# Shaping an antibody interface against Cystatin-A3

The target is Cystatin-A3 from *Dictyostelium discoideum*.

Target sequence: MTGGISPHPINATPEIQEITNTVKEQLEKKLGTNYSIFQAISYKKQLVNGMNYFIKVKTDNGYDHIRVYEAFKGTPNLVSVQQHKSLEDDITYF

Starting antibody Fv, numbered sequentially along each chain: VH: QVQLVQSGAEVKKPGASVKVSCKASGYTSTRGLIHWVRQAPGQGLEWMGRIFLSSGDTKYAPRLQDRVTMTRDTSTSTVYMELSSLRSEDTAVYYCARFFHPFRGADYWGQGTTVTVSS VL: DVVMTQSPLSLPVTLGQPASISCKSSQSLTQYDADANINWFQQRPGQSPRRLIYEVSERGSGVPDRFSGSGSGTDFTLKISRVEAEDVGVYYCMQETYDPETFGQGTRLEIK

All structures and binding outcomes here are computed predictions, not measurements.

## CDR-L1 and CDR-H1

The first trial is VL Asp35→Ile, and the modelled interface improves. Both residues touch target His8 and pair their backbone with target Pro9 and Asn11. Isoleucine gives up a further hydrogen bond to Asn11 but reaches target Ile10, and its fit against this nonpolar neighbour may explain the gain. The mutation is carried forward.

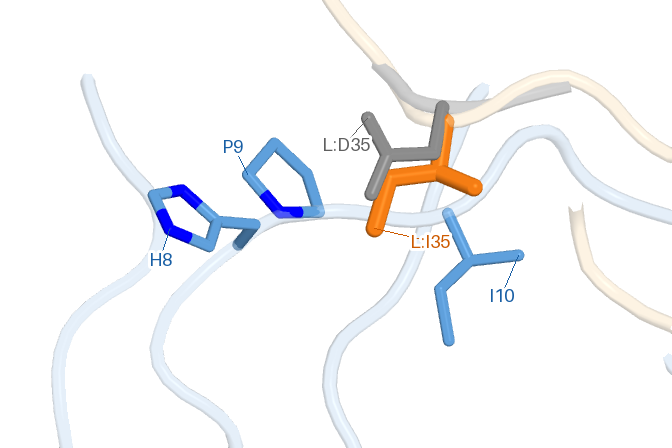
VL Asp35→Ile, with the old side chain in gray, the new one in orange, and target His8, Pro9 and Ile10 in blue. Each close-up shows one of several predicted models, with close polar atoms joined by dashes; a bond that most other predictions lack is treated as absent in the text.

VH Gly32→Ala is predicted to be harmless but brings no gain. Glycine makes a backbone hydrogen bond to target Glu18, whereas alanine has no lasting contact. New contacts elsewhere, including VH Phe52 with target Glu15, may compensate. Glycine stays.

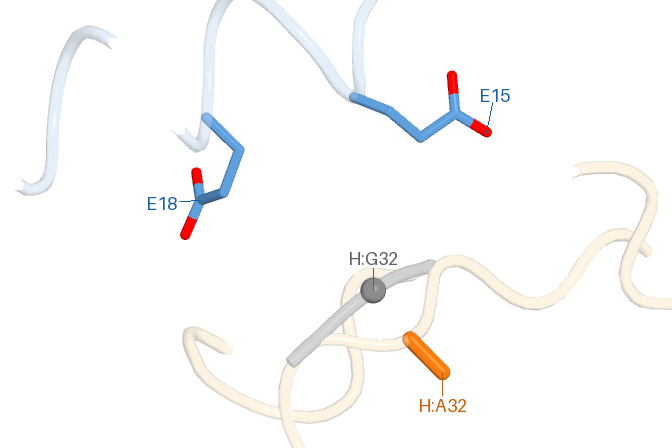
VH Gly32→Ala beside target Glu15 and Glu18.

With VH Arg31→Tyr, the modelled interface holds level. Arginine forms salt bridges with target Glu18 and Glu70 and lies against Ile19 and Pro76. Tyrosine covers much the same surface and hydrogen-bonds to Glu70, apparently an even exchange for the charge pairing. Arginine is retained.

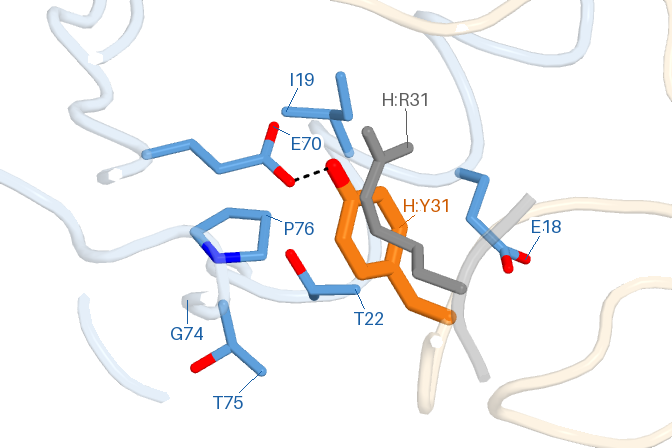
VH Arg31→Tyr among target Glu18, Ile19, Glu70 and Pro76.

VL Asn37→Gln makes little difference to the prediction. The longer amide preserves the hydrogen bond to the backbone of target Asn11 and the contact with Thr13, though it no longer rests against Asn11. Either amide seems to serve, and asparagine remains.

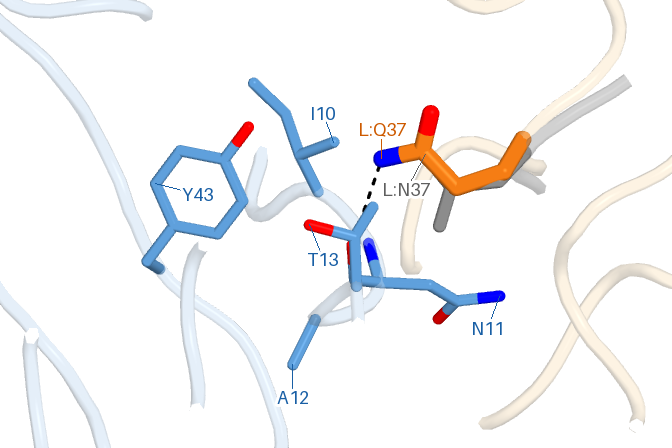
VL Asn37→Gln near target Asn11, Thr13 and Tyr43.

## CDR-H3 and the VL residues around target Asn11

VH Phe103→Leu is predicted to be neutral. The ring lies against target Gly50, Met51, Glu70 and Phe72, while leucine only grazes Phe72. New interactions of VH Arg31 and His101 with target Glu15 may offset the loss. The mutation is not kept.

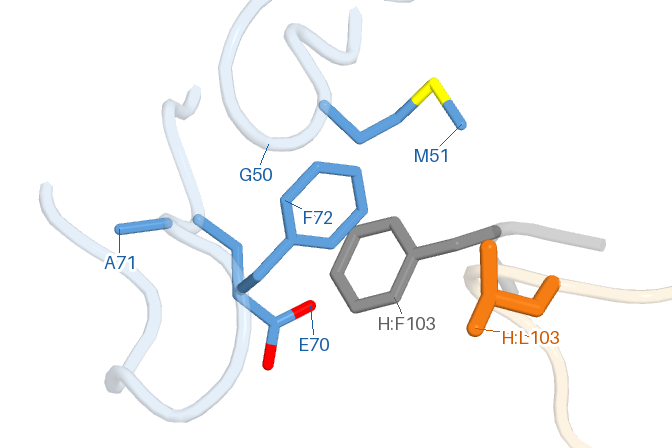
VH Phe103→Leu facing target Gly50, Met51, Glu70 and Phe72.

VL Gln31→Ser leaves the modelled interface about as good as before. A faint contact with target Asn11 becomes a backbone hydrogen bond, but VL Leu29 loses its own bond to that residue. In effect the bond has moved, and glutamine stays.

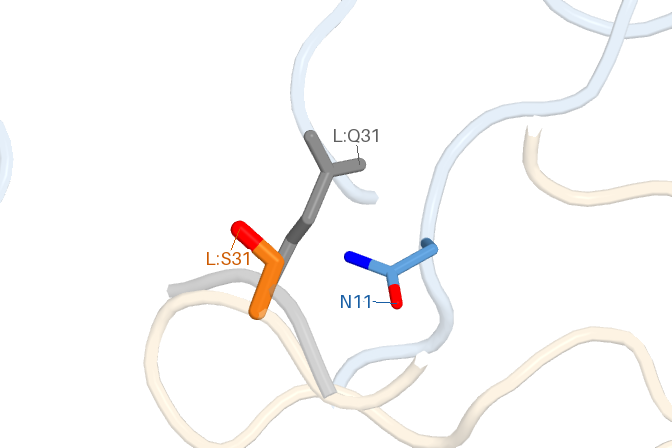
VL Gln31→Ser next to target Asn11.

For VL Thr97→His, the prediction is essentially unchanged. Threonine hardly reaches target Asn11, whereas histidine touches it and forms a hydrogen bond. Meanwhile VH Arg31 loses its salt bridge to target Glu18, so a local gain may be cancelled elsewhere. Threonine is retained.

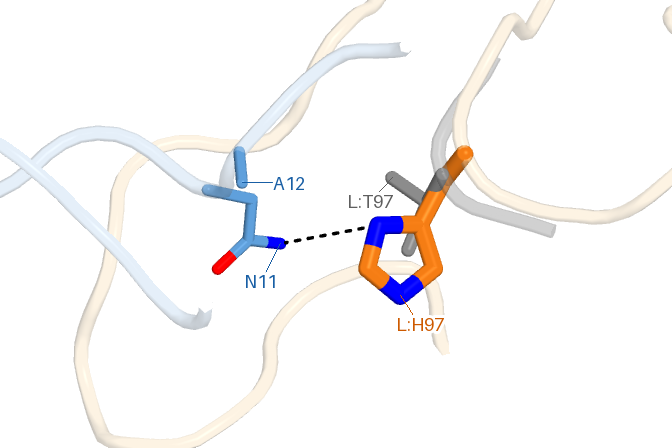
VL Thr97→His beside target Asn11 and Ala12.

The next trial combines VH Pro102→Leu with VL Gln31→Arg, and the modelled interface improves slightly. Proline only brushes target Met51 and Tyr53, while leucine settles against Met51, a suitable nonpolar partner. VL Arg31 takes over the backbone hydrogen bond to target Asn11 from VL Leu29, as serine did. Neither mutation is tested alone, so the credit cannot be assigned. Both enter the best design so far.

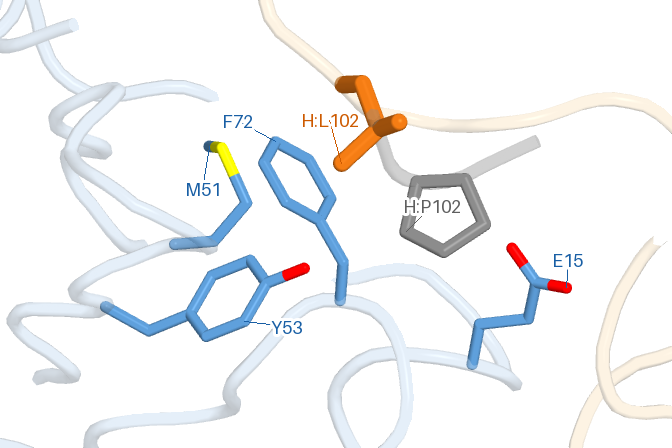
VH Pro102→Leu with target Glu15, Met51, Tyr53 and Phe72.

VH His101→Ser is predicted to be neither helpful nor harmful. Histidine touches and hydrogen-bonds to target Glu15 and makes a backbone hydrogen bond to Lys45; serine keeps no stable contact. VH Arg31 and Phe100 now engage Glu15, perhaps standing in for it. Histidine stays.

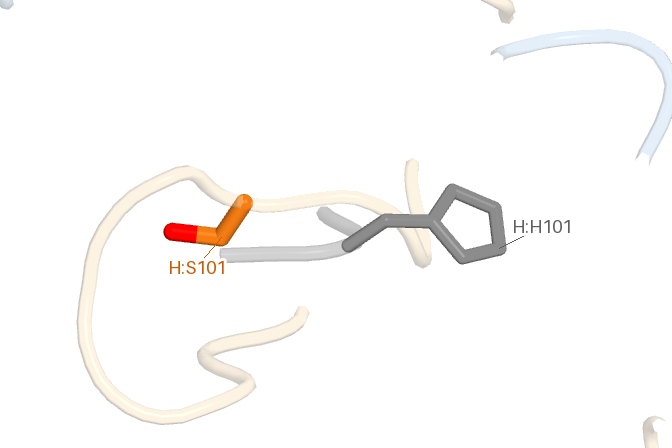
VH His101→Ser, with the old binder laid onto the new pose and no target residue close enough to be drawn.

## CDR-H2 and CDR-L1

After VH Phe52→Trp, the modelled interface is about equally good. Both rings cover target Pro14, Glu15 and Glu18 on the helix. The indole adds a hydrogen bond to Glu18, but VH Arg31 loses its salt bridge there, which may balance it. Tryptophan is not adopted.

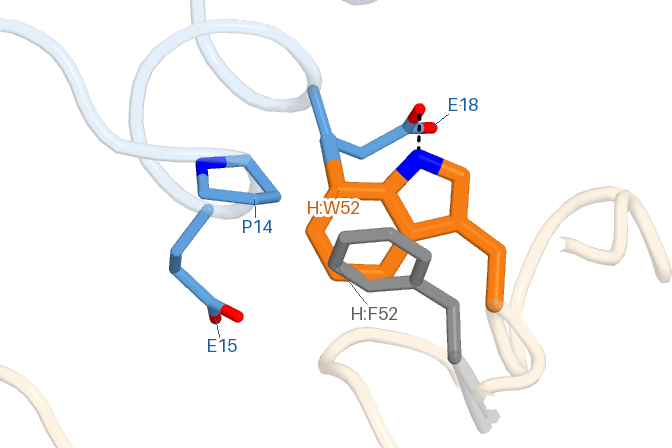
VH Phe52→Trp against target Pro14, Glu15 and Glu18.

VL Ile35→Leu is predicted to be harmful. Leucine keeps the contacts with target His8 and Ile10 and the backbone pairing with Pro9 and Asn11, even adding a backbone hydrogen bond to Asn11. These contacts do not explain the decline. Isoleucine remains.

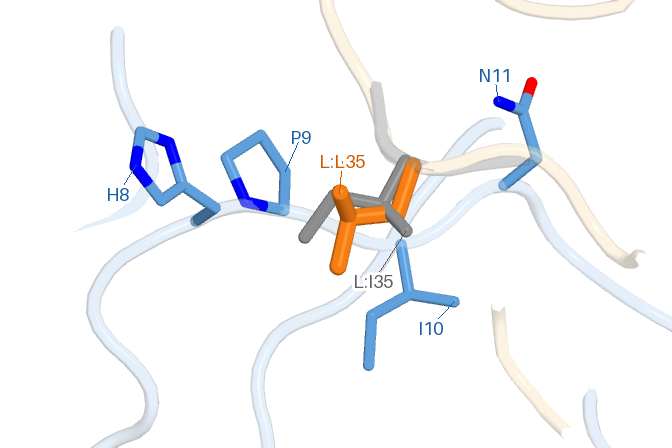
VL Ile35→Leu along target His8, Pro9, Ile10 and Asn11.

With VL Tyr32→Phe, the modelled interface deteriorates. Either ring rests on target Ile41 and Leu87, so no lost contact accounts for the result. The hydroxyl might suit a partly exposed site, but that is conjecture. Tyrosine is kept.

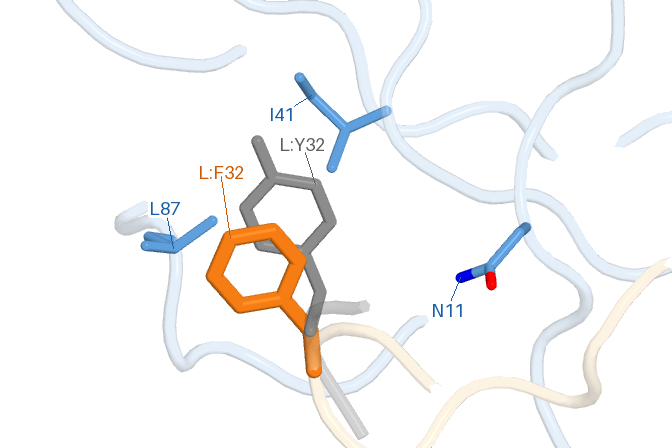
VL Tyr32→Phe near target Asn11, Ile41 and Leu87.

VL Ile35→Phe is predicted to be very harmful. The ring still meets target His8 and Ile10, and the backbone pairing survives. Elsewhere, VH Arg50 loses contact with target Pro14 and VH Phe52 with target Glu15. This may reflect a shifted fit, though it does not clearly explain so large a decline. The mutation is dropped.

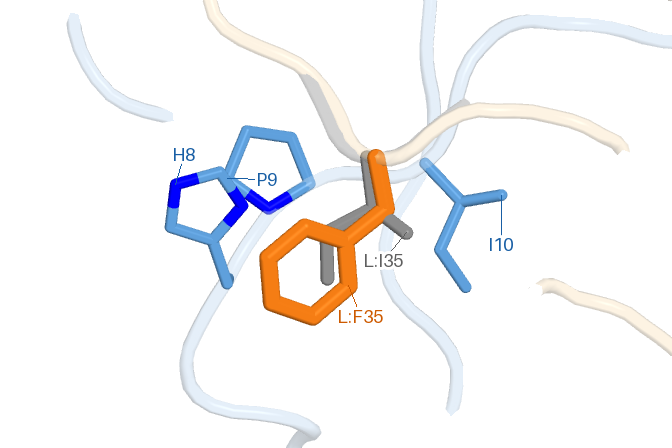
VL Ile35→Phe beside target His8, Pro9 and Ile10.

VH Phe52→Met is predicted to be helpful. Methionine keeps the contacts with target Pro14 and Glu18 and releases Glu15, while VH Leu33 gains contact with Pro14. A flexible nonpolar chain may fit this helix face more comfortably than the rigid rings of phenylalanine or tryptophan. The mutation joins the best design so far.

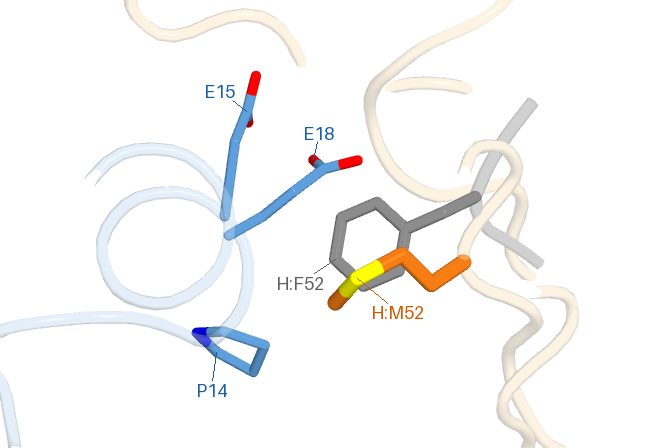
VH Phe52→Met against target Pro14, Glu15 and Glu18.

VL Ile35→Thr is harmless in the prediction, without being an advance. Threonine loses contact with target His8, retains Ile10 and the backbone pairing, and adds a hydrogen bond to the backbone of Pro9. That polar interaction may make up for its smaller surface. Isoleucine stays.

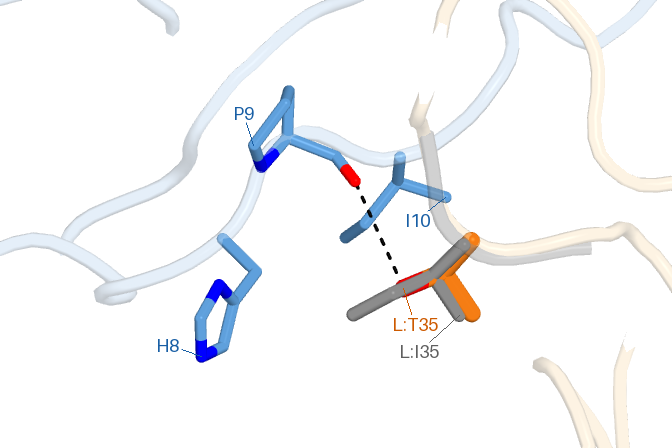
VL Ile35→Thr alongside target His8, Pro9 and Ile10.

## The target's acidic helix and the loop before it

On introducing VH Gly32→Glu, the modelled interface deteriorates. The backbone hydrogen bond to target Glu18 disappears, as does the salt bridge from VH Arg31 to Glu18, and glutamate finds no steady partner. Alanine suffers those same losses harmlessly, so the likelier cause is the added bulk or negative charge near target Glu15 and Glu18. Glycine is retained.

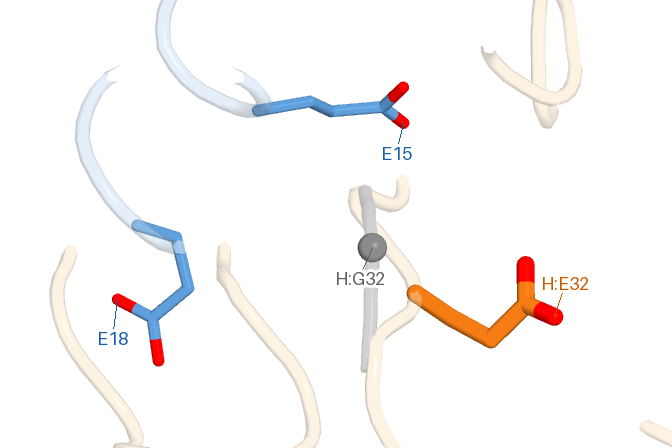
VH Gly32→Glu near target Glu15 and Glu18.

VL Arg31→Asn is predicted to be harmful. Asparagine only skims target Asn11, and the backbone hydrogen bond returns to VL Leu29. Moving that bond made no difference in the serine trial, so it is unlikely to be the whole explanation. VH Leu33 also loses contact with target Pro14, but the cause is uncertain. Arginine stays.

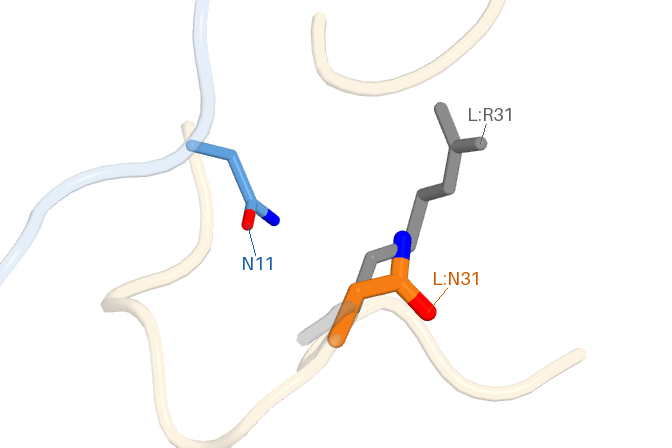
VL Arg31→Asn next to target Asn11.

With VL Glu96→Arg, the modelled interface improves. Glutamate has no persistent contact and, in the starting design, sits near the like charge of target Glu15. Arginine forms a salt bridge with Glu15, and VH His35 regains a hydrogen bond to it. Charge complementarity probably outweighs the losses elsewhere, such as the bond from VH Ser54 to target Glu18. The mutation is carried forward.

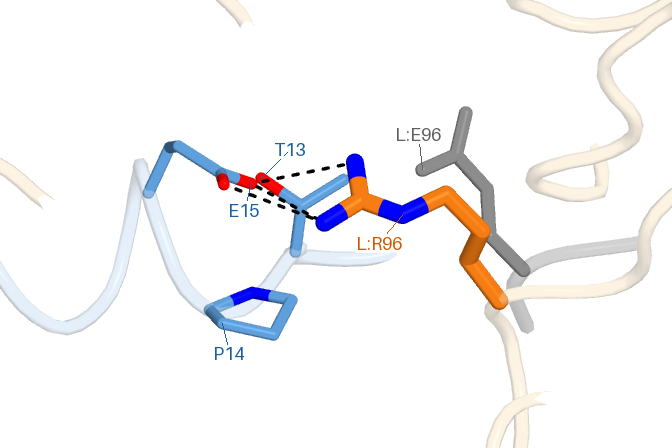
VL Glu96→Arg facing target Thr13, Pro14 and Glu15.

VL Ile35→Tyr has little effect on the prediction. Tyrosine keeps the contact with target His8 and the backbone pairing but loses Ile10. Its tolerance shows that ring size alone cannot explain the phenylalanine result. The hydroxyl or the mutations adopted since then may matter; the contacts do not settle it. Isoleucine remains.

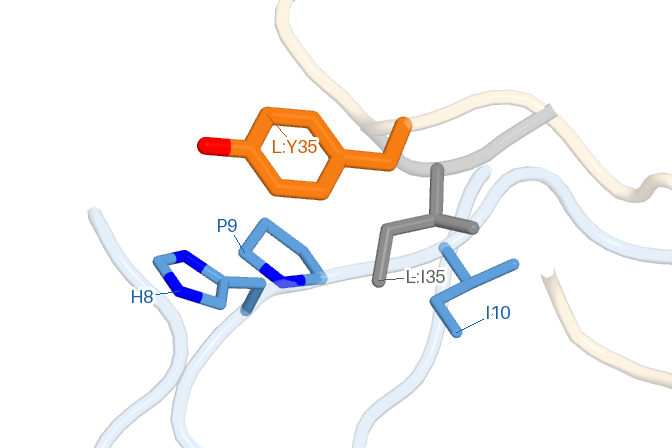
VL Ile35→Tyr beside target His8, Pro9 and Ile10.

## The interface as a whole

The best design overall carries VH Phe52→Met and Pro102→Leu together with VL Gln31→Arg, Asp35→Ile and Glu96→Arg. Its modelled interface is far better than the starting one and is predicted with confidence.

Final sequence: VH: QVQLVQSGAEVKKPGASVKVSCKASGYTSTRGLIHWVRQAPGQGLEWMGRIMLSSGDTKYAPRLQDRVTMTRDTSTSTVYMELSSLRSEDTAVYYCARFFHLFRGADYWGQGTTVTVSS VL: DVVMTQSPLSLPVTLGQPASISCKSSQSLTRYDAIANINWFQQRPGQSPRRLIYEVSERGSGVPDRFSGSGSGTDFTLKISRVEAEDVGVYYCMQRTYDPETFGQGTRLEIK

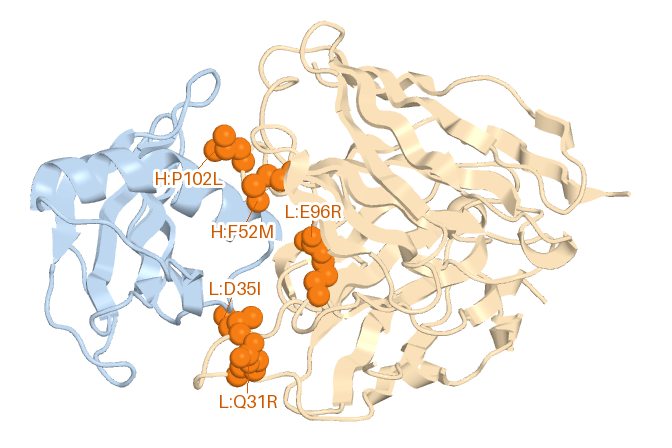
The final complex, with the target in pale blue, the binder in pale orange and the side chains that differ from the start as orange spheres.

Along the target loop from His8 to Asn11, the predictions favor backbone pairing through VL position 35, with isoleucine lying against target His8 and Ile10. Threonine and tyrosine are tolerated where tried, while leucine and especially phenylalanine are disfavored, so hydrophobicity alone is a poor guide. Nearby, they favor arginine over asparagine at VL 31 and tyrosine over phenylalanine at VL 32, and accept either amide at VL 37. VL Glu55, never varied, bonds with target Tyr43 and Lys45.

At the target's Met51 and Phe72 patch, nonpolar VH Leu102 and Phe103 provide the modelled contact. The evidence for particular side chains is weaker here: Leu102 arrives in a paired mutation, and leucine can replace Phe103.

At the acidic helix, the predictions favor arginine at VL 96 opposite target Glu15 and flexible methionine at VH 52 against target Glu18. VH 31 can reach target Glu18 and Glu70 with either arginine or tyrosine. They also favor keeping VH 32 small and avoiding glutamate at both VH 32 and VL 96, where it would face the target's own negative charges.